The target was a DUF2949 domain-containing protein from Cyanophyceae.

Target sequence: MTTQARLIEYLEQDMGLSKHAIAMAVRQAGALPNLLPIALWQYGLITADQLNQILDWLEALQPSQSLI

Starting antibody Fv, numbered sequentially along each chain: VH: EVKLLESGGGLVKPGGSLKLSCTASGILFQFRKYSWVRQIPEKRLEWVASIDVESNAYYPDSVAGRFTISRDNVRNILYLQMSSLRSEDTALYYCARGTLGAYWGQGTLVTVSS VL: DIVMTQAAFSNPVTLGTSASISCRSTKSLLLSNGSNSLYWYLQKPGQSPQLLIYQGTNRASGVPNRFSSSGSGTDFTLRISRVEAEDVGVYYCAQKLGSSRTFGGGTKLEIK

The two are predicted to dock like this:
Amino acid sequence: MTTQARLIEYLEQDMGLSKHAIAMAVRQAGALPNLLPIALWQYGLITADQLNQILDWLEALQPSQSLI
Amino acid sequence: EVKLLESGGGLVKPGGSLKLSCTASGILFQFRKYSWVRQIPEKRLEWVASIDVESNAYYPDSVAGRFTISRDNVRNILYLQMSSLRSEDTALYYCARGTLGAYWGQGTLVTVSS
Amino acid sequence: DIVMTQAAFSNPVTLGTSASISCRSTKSLLLSNGSNSLYWYLQKPGQSPQLLIYQGTNRASGVPNRFSSSGSGTDFTLRISRVEAEDVGVYYCAQKLGSSRTFGGGTKLEIK
């Protein structure tokens, strides 16, 4: 399972984001996992606290060399 | 790689002030939350400040009113301004990315002593 | 304030056997999604803390599966199977419920 697929699952299941919000952010962020939560925050779809939670989660999951 | 490096620690007398810096390598500094955590020698870790992506600052009661966290998103530097220092503030001060995340610096030692 | 309590020392263990480290909080760390806002760190001698377990039971990247965390609510246990010499250090639990953050006092892993 790709990192982006795991991130999308986390966003839906653990953070409670709608499939429509996620799909919109994916169109803006492309395939880079770190850019997806930033796009969500920039469009006002998540709070600053949620942005930090998502990025902390992603950081704990990924090998350090895969961060941009 | 993400690398965090603290500086600015030293010896200061009670009631004095000191400003710590943390330089952050890597990208996305402006989009991340940062924290300061201190470790009293041979004792527990204690969170002392966080700053979020919108520059909102958070502190525990033990340092509120005495410490100020700030960030420079152009230079990728995190700061901790400490004032009204007490002997119990003696500790190794780490910067960390996120709230309790995976990346911590090596720490800078602050000693508050007469 | 949420107080996190740990014993200062683990029961001494022989290399290759299991160790358990307990952590208790004064308030439930259980989140609405069923996970706990519980974190474990290892601080090896002379090093900064390193994240082992995040948000309940999830192992951080690069952490061997011989590390596991169990428990819910207020009582948690970190289990280390097949203890190795490099596992020596102080283990901290922590919570990040809401905007508050507190650490346990740390438990030193002792090897016979």

All structures and binding effects here were model predictions, and experiments might show otherwise.

## Mutant 1

With heavy-chain Thr99→Arg, predicted binding was far weaker than in the starting design, which remained the running best. Thr99, in CDR-H3, had hydrogen-bonded to the target's Asn52 and, through backbone, to Asp56. The mutant had no reliable pose, suggesting that arginine was too long for this site.

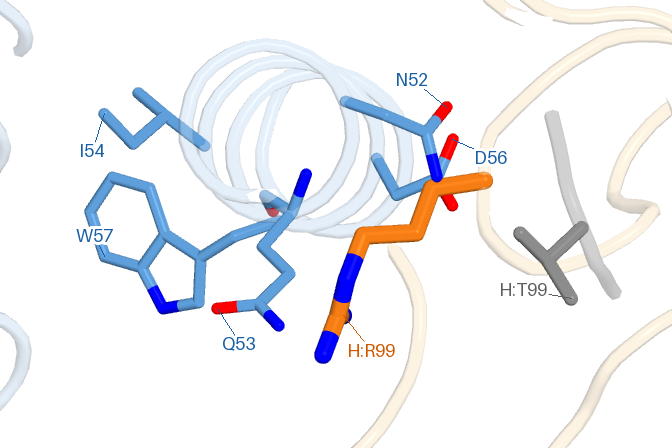
Heavy-chain Thr99→Arg overlaid on the earlier pose, with the old side chain gray, the new one orange and target residues, including Asn52 and Asp56, blue. In every panel, a dashed line is a polar contact in that particular model; the description keeps to bonds found in a majority of the models.

## Mutant 2

Heavy-chain Ala102→Lys gave a better predicted binder, which became the running best. Alanine had packed against the target's Glu59, whereas lysine hydrogen-bonded to the backbone of Glu59 and Gln62. Its amino group probably suited the carbonyls exposed where that helix ended.

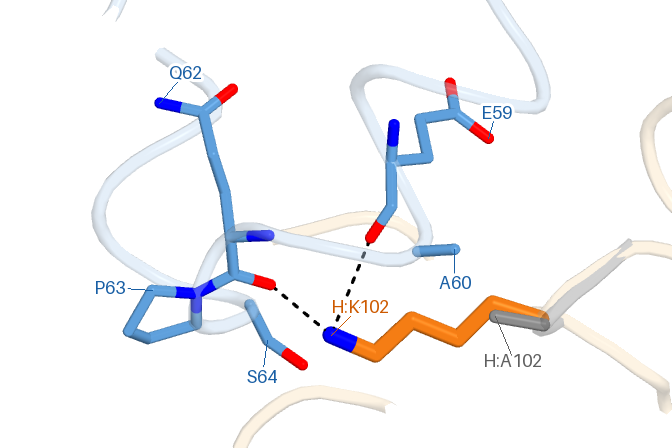
Heavy-chain Ala102→Lys near the target's Glu59 and Gln62.

## Mutant 3

The sequence containing heavy-chain Val53→Leu + Arg97→Lys + Tyr103→Lys was predicted to bind far more loosely. Val53 had rested on the target's Trp41, Ala48 and Leu51, Arg97 had formed a salt bridge with Glu59, and Tyr103 had packed against Glu59 and Leu67. No dependable pose emerged, and no single edit could be blamed.

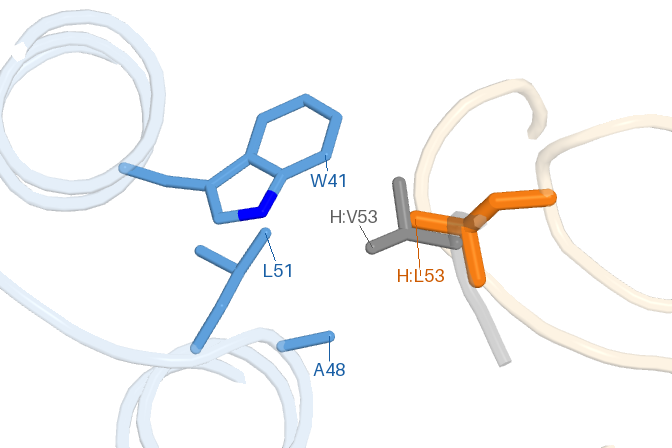
Heavy-chain Val53→Leu near the target's Trp41, Ala48 and Leu51.

## Mutant 4

Heavy-chain Lys102→Ile brought a large loss in computed affinity. Isoleucine could not donate lysine's hydrogen bonds to the target backbone, and the complex became uncertain. In this background, apparently, nothing made up for them.

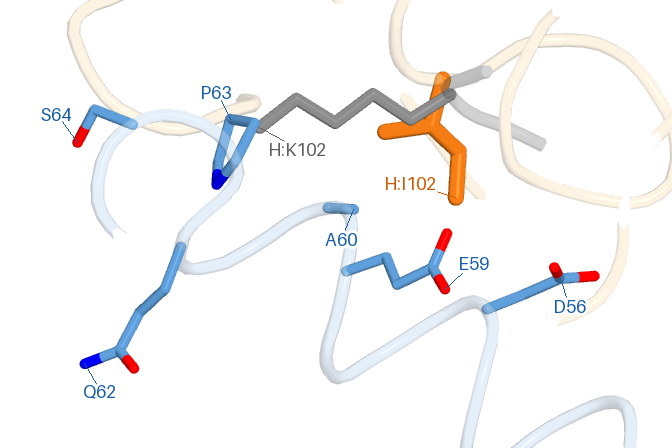
Heavy-chain Lys102→Ile near the target's Glu59, Ala60 and Gln62.

## Mutant 5

With heavy-chain Asp52→Trp + light-chain Ala60→Tyr, modelled binding was weaker than in the running best. Both CDR2 positions had only grazed the target. Tryptophan now packed against the target's Asp49, and tyrosine against its Ala60. Hydrogen bonds appeared elsewhere, but those to the target's Trp41, Gln62 and Asp14 vanished, so the added bulk may have disturbed the fit.

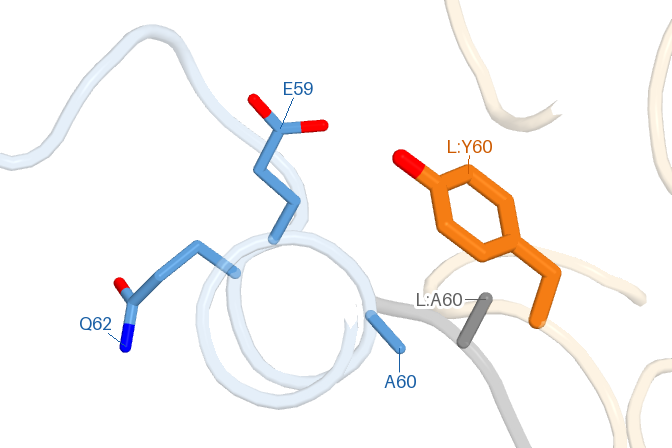
Light-chain Ala60→Tyr near the target's Glu59, Ala60 and Gln62.

## Mutant 6

Against heavy-chain Arg32→Lys + Arg97→Tyr, the running best was by far the better predicted binder. Arg32, in CDR-H1, had engaged the target's Asn52 and Leu55 and formed salt bridges with Asp56 and Glu59, the latter shared with Arg97. The mutant found no convincing pose, perhaps because this acidic patch favored arginine's broad, charged tip.

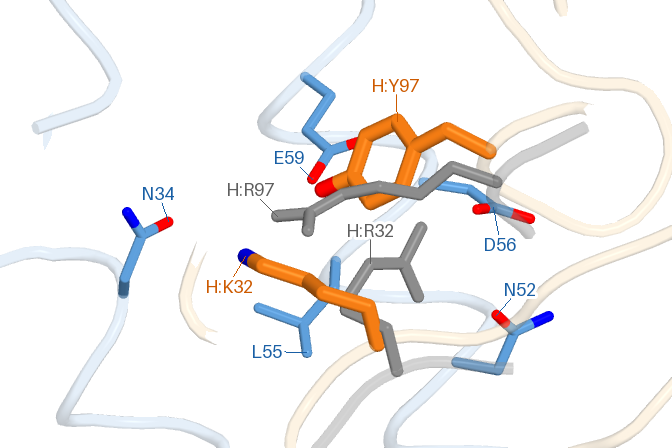
Heavy-chain Arg32→Lys + Arg97→Tyr overlaid on the earlier pose, near the target's Asp56 and Glu59.

## Mutant 7

The sequence containing light-chain Ser61→Gln + Lys96→Val was predicted to bind more loosely. Glutamine kept serine's backbone hydrogen bond to the target's Ala60 and its packing on Leu61 through Pro63. Valine, in CDR-L3, gave up lysine's salt bridge to the target's Asp56, and hydrogen bonds to Glu59 and Asp14 disappeared elsewhere. Together these polar losses may have explained the decline.

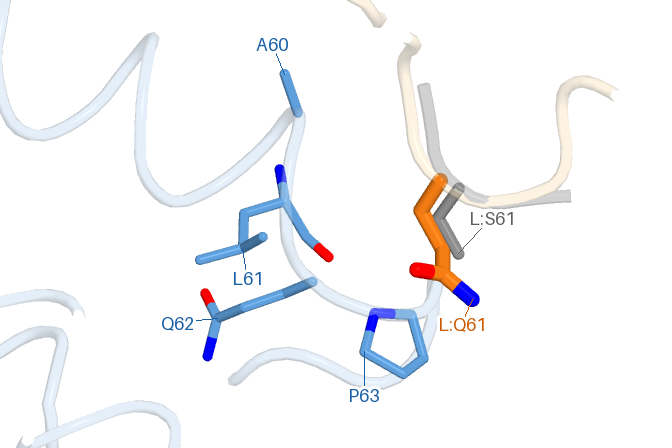
Light-chain Ser61→Gln beside the target's Ala60 through Pro63.

## Mutant 8

Heavy-chain Leu100→Tyr + Lys102→Ile brought a gain in predicted affinity and became the running best. Leu100 had made no lasting contact, but tyrosine lay against the target's Asp56, Trp57 and Ala60. Isoleucine traded lysine's hydrogen bonds for packing on Glu59 and Ala60. The pose shifted, breaking light-chain links to the target's Asp14 and Asp56. Since Ile102 alone had fared badly, Tyr100 made the difference, probably by laying a broad ring along the helix.

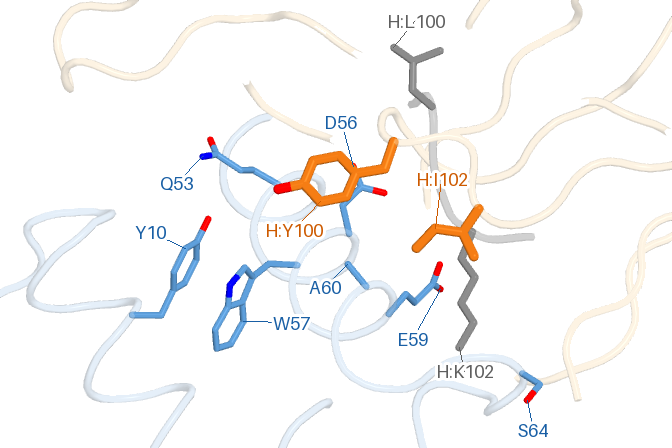
Heavy-chain Leu100→Tyr + Lys102→Ile near the target's Asp56, Trp57, Glu59 and Ala60.

## Mutant 9

With heavy-chain Arg32→Leu + Thr99→His + Tyr100→Val, computed binding was much weaker, and no trustworthy pose remained. The edits removed a salt-bridging charge, a small hydroxyl side chain and a packing ring, all from around the target's Asp56. Any of these could have mattered.

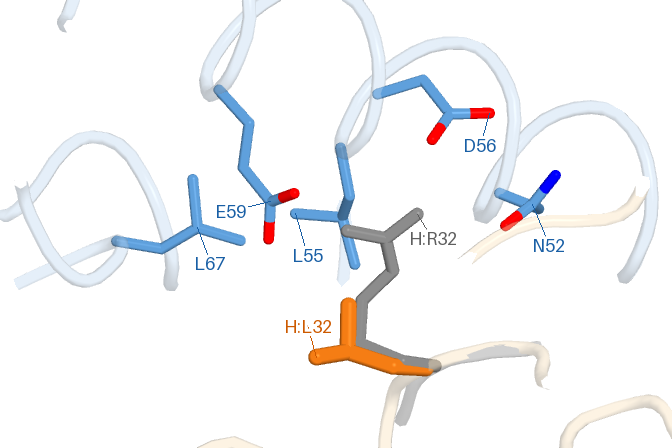
Heavy-chain Arg32→Leu overlaid on the earlier pose, near the target's Asn52, Asp56 and Glu59.

## Mutant 10

Heavy-chain Ile27→Gln + Val53→Ser + light-chain Tyr54→Val gave a better predicted binder, the new running best. Gln27 largely gave up packing on the target's Leu67 and Ile68, and Ser53 merely brushed Ala48. At light-chain framework position 54, contact moved from the target's Ala60 to Leu61.

Heavy-chain Leu28 and Phe31 gained packing on the target's Leu55 and Leu51, respectively, and Lys33 gained a backbone hydrogen bond to Asn52. Heavy-chain Glu54 and Tyr100 lost the target's Trp41 and Trp57, respectively. The trimmed interface may have let CDR-H1 settle closer, though no edit could be credited alone.

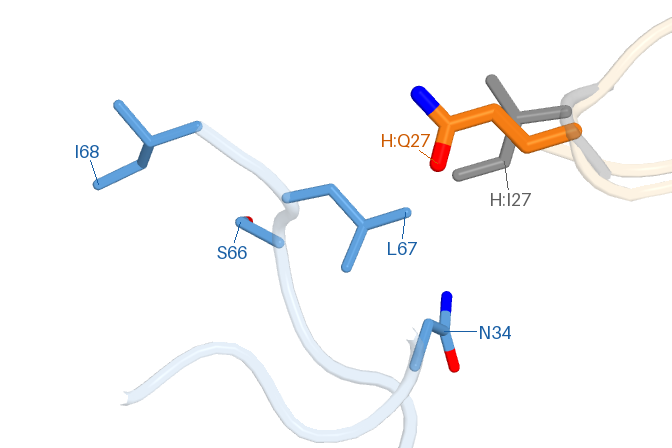
Heavy-chain Ile27→Gln near the target's Asn34, Leu67 and Ile68.

## Mutant 11

The sequence containing heavy-chain Gln27→Val + Thr99→Tyr + Tyr100→Lys was expected to bind far more loosely. Gln27 had been peripheral, but Thr99 had hydrogen-bonded to the target's Asn52 and Asp56, with Tyr100 packed alongside. The pose was unresolved, consistent with crowding at position 99, loss of the ring at 100, or both.

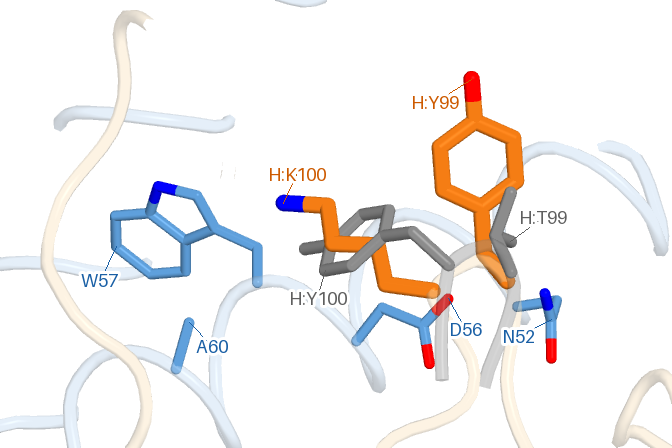
Heavy-chain Thr99→Tyr + Tyr100→Lys near the target's Asn52, Asp56 and Ala60.

## Mutant 12

Heavy-chain Tyr100→Arg brought a loss in modelled affinity. Arginine formed a salt bridge and a backbone hydrogen bond with the target's Asp56 and touched Leu61, but dropped tyrosine's packing on Asp56 and Ala60. Light-chain contacts also rearranged. A flat ring seemed to be worth more here than a complementary charge.

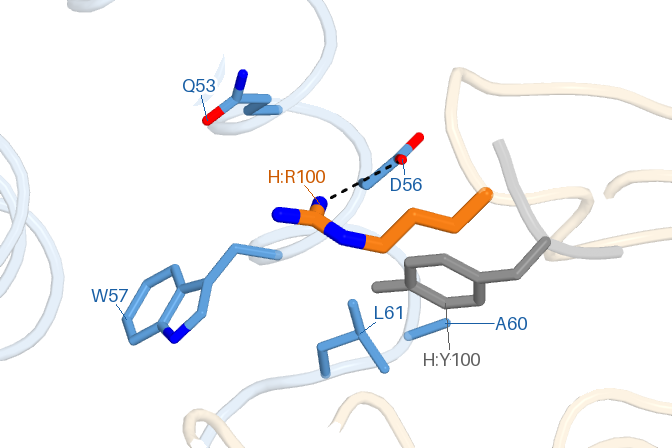
Heavy-chain Tyr100→Arg near the target's Asp56, Ala60 and Leu61.

## Mutant 13

With heavy-chain Gln27→Thr + light-chain Val54→Met + Ser61→Phe, predicted binding was weaker. Thr27 lost touch with the target, and Met54 met the target's Ala60 instead of Leu61. Phe61 kept the backbone link to Ala60 but exchanged serine's hydrogen bond to Gln62 for packing on Leu61 through Pro63. Heavy-chain Tyr100 left the target's Ala60, and light-chain Asn58 left Leu61, suggesting that larger side chains displaced useful neighbors.

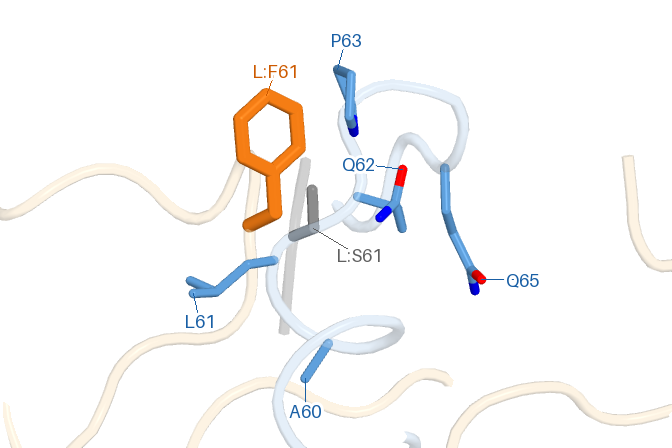
Light-chain Ser61→Phe beside the target's Ala60 through Pro63.

## Mutant 14

Compared with heavy-chain Gln27→Ile + Thr99→His + Tyr100→Leu, the running best was much the better predicted binder. Positions 27 and 100 reverted to their starting residues, while histidine put a ring where threonine had bonded to the target's Asn52 and Asp56. As with earlier enlargements of position 99, no reliable pose resulted, though the edits' effects were inseparable.

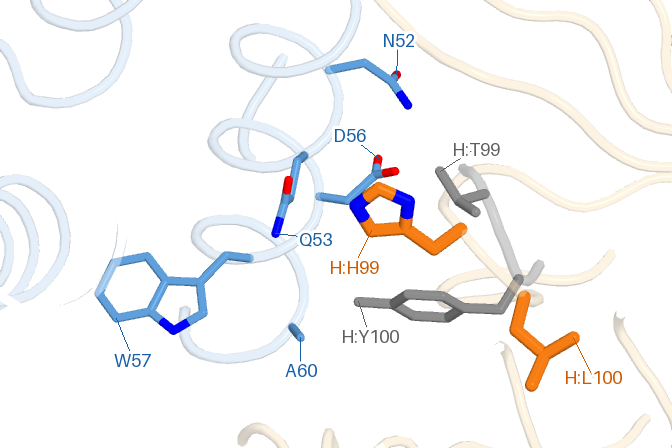
Heavy-chain Thr99→His + Tyr100→Leu near the target's Asn52, Asp56 and Ala60.

## Mutant 15

The sequence containing heavy-chain Phe31→Trp + Lys33→Tyr + Gly98→Tyr was computed to bind far more loosely. Phe31 had nestled against the target's Ile38, Trp41 and Leu51, Lys33 had paired with Asp49 and contacted Asn52, and Gly98 had skimmed Asp56. The pose became uncertain, plausibly through crowding and the lost charge.

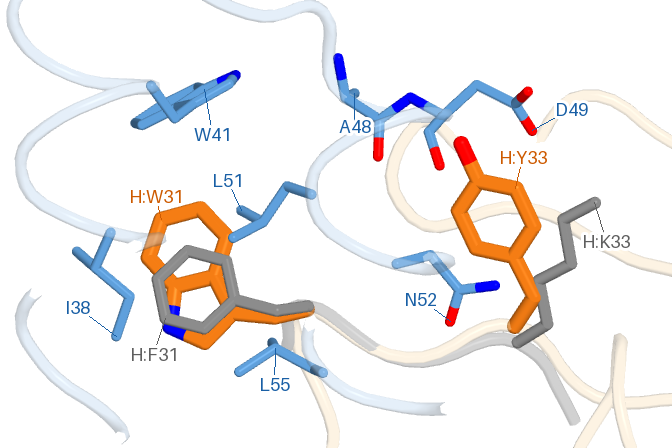
Heavy-chain Phe31→Trp + Lys33→Tyr near the target's Ile38, Trp41, Asp49 and Asn52.

## Mutant 16

Heavy-chain Phe31→Tyr + Tyr100→Arg brought a large loss in predicted affinity. Tyr31 retained phenylalanine's contacts, while Arg100 met the target's Asp56 without a salt bridge. Heavy-chain Arg32 lost its bond to the target's Asn52 backbone, and light-chain packing on Leu61 disappeared. Arg100 alone had cost less, so the added hydroxyl at 31 probably suited its hydrophobic surroundings poorly.

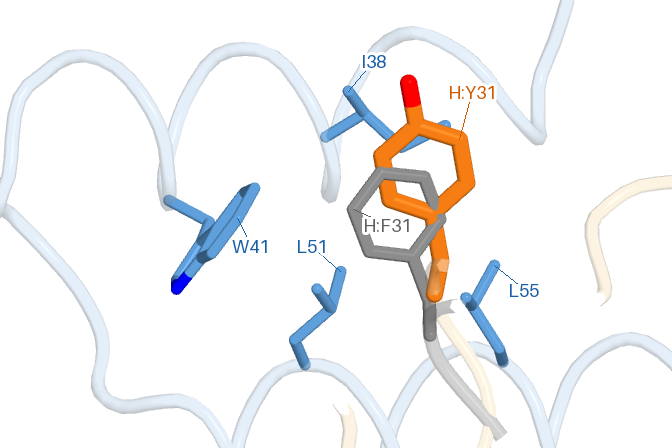
Heavy-chain Phe31→Tyr near the target's Ile38, Trp41 and Leu51.

## Mutant 17

With heavy-chain Leu28→His, predicted binding was about as strong as in the running best, which was retained. Histidine kept contact with the target's Leu55 and swapped Asn34 for Ile38, while heavy-chain Gln27 gained a hydrogen bond to Asn34. This site appeared to accept either side chain.

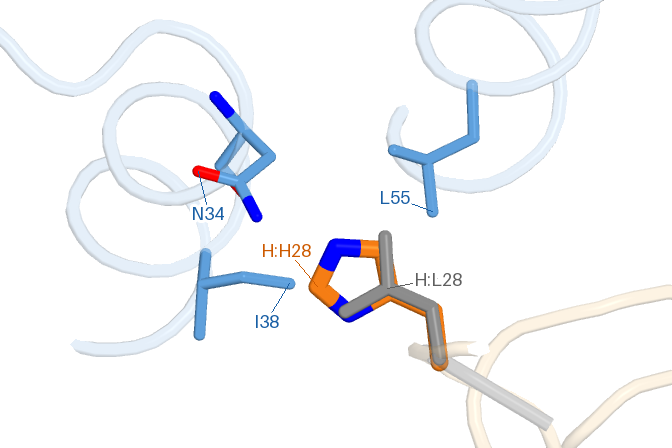
Heavy-chain Leu28→His near the target's Asn34, Ile38 and Leu55.

## What the predictions favored

Mutant 10 was the best overall, with a confidently modelled interface and far better predicted binding than the start. It carried heavy-chain Ile27→Gln + Val53→Ser + Leu100→Tyr + Ala102→Ile and light-chain Tyr54→Val.

Final sequence: VH: EVKLLESGGGLVKPGGSLKLSCTASGQLFQFRKYSWVRQIPEKRLEWVASIDSESNAYYPDSVAGRFTISRDNVRNILYLQMSSLRSEDTALYYCARGTYGIYWGQGTLVTVSS VL: DIVMTQAAFSNPVTLGTSASISCRSTKSLLLSNGSNSLYWYLQKPGQSPQLLIVQGTNRASGVPNRFSSSGSGTDFTLRISRVEAEDVGVYYCAQKLGSSRTFGGGTKLEIK

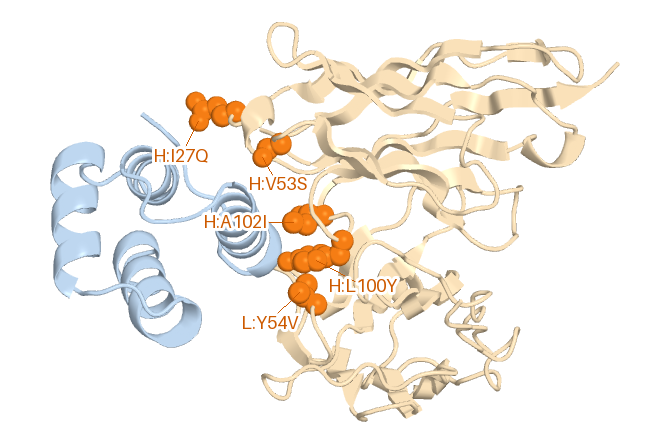
The final complex, with the target pale blue, the binder pale orange and side chains that differ from the start as orange spheres.

The predictions favored positive charge at heavy-chain Arg32, Lys33 and Arg97, facing the target's Asp49, Asp56 and Glu59, although these residues were never changed singly. They favored a small hydrogen-bonding side chain at heavy-chain 99, against the target's Asn52 and Asp56, and a nonpolar ring at heavy-chain 31, against Ile38, Trp41 and Leu51. Heavy-chain Tyr100 and Ile102 packed together over the target's Asp56, Glu59 and Ala60, while compact light-chain Val54 and Ser61 met Ala60 through Gln62.

The changes to avoid, by these predictions, were enlarging heavy-chain Thr99, replacing Tyr100 even with a complementary charge, and introducing Ile102 without Tyr100. Mutants that added bulk at heavy-chain 31 or in CDR-L2 also fared worse, though always alongside other edits.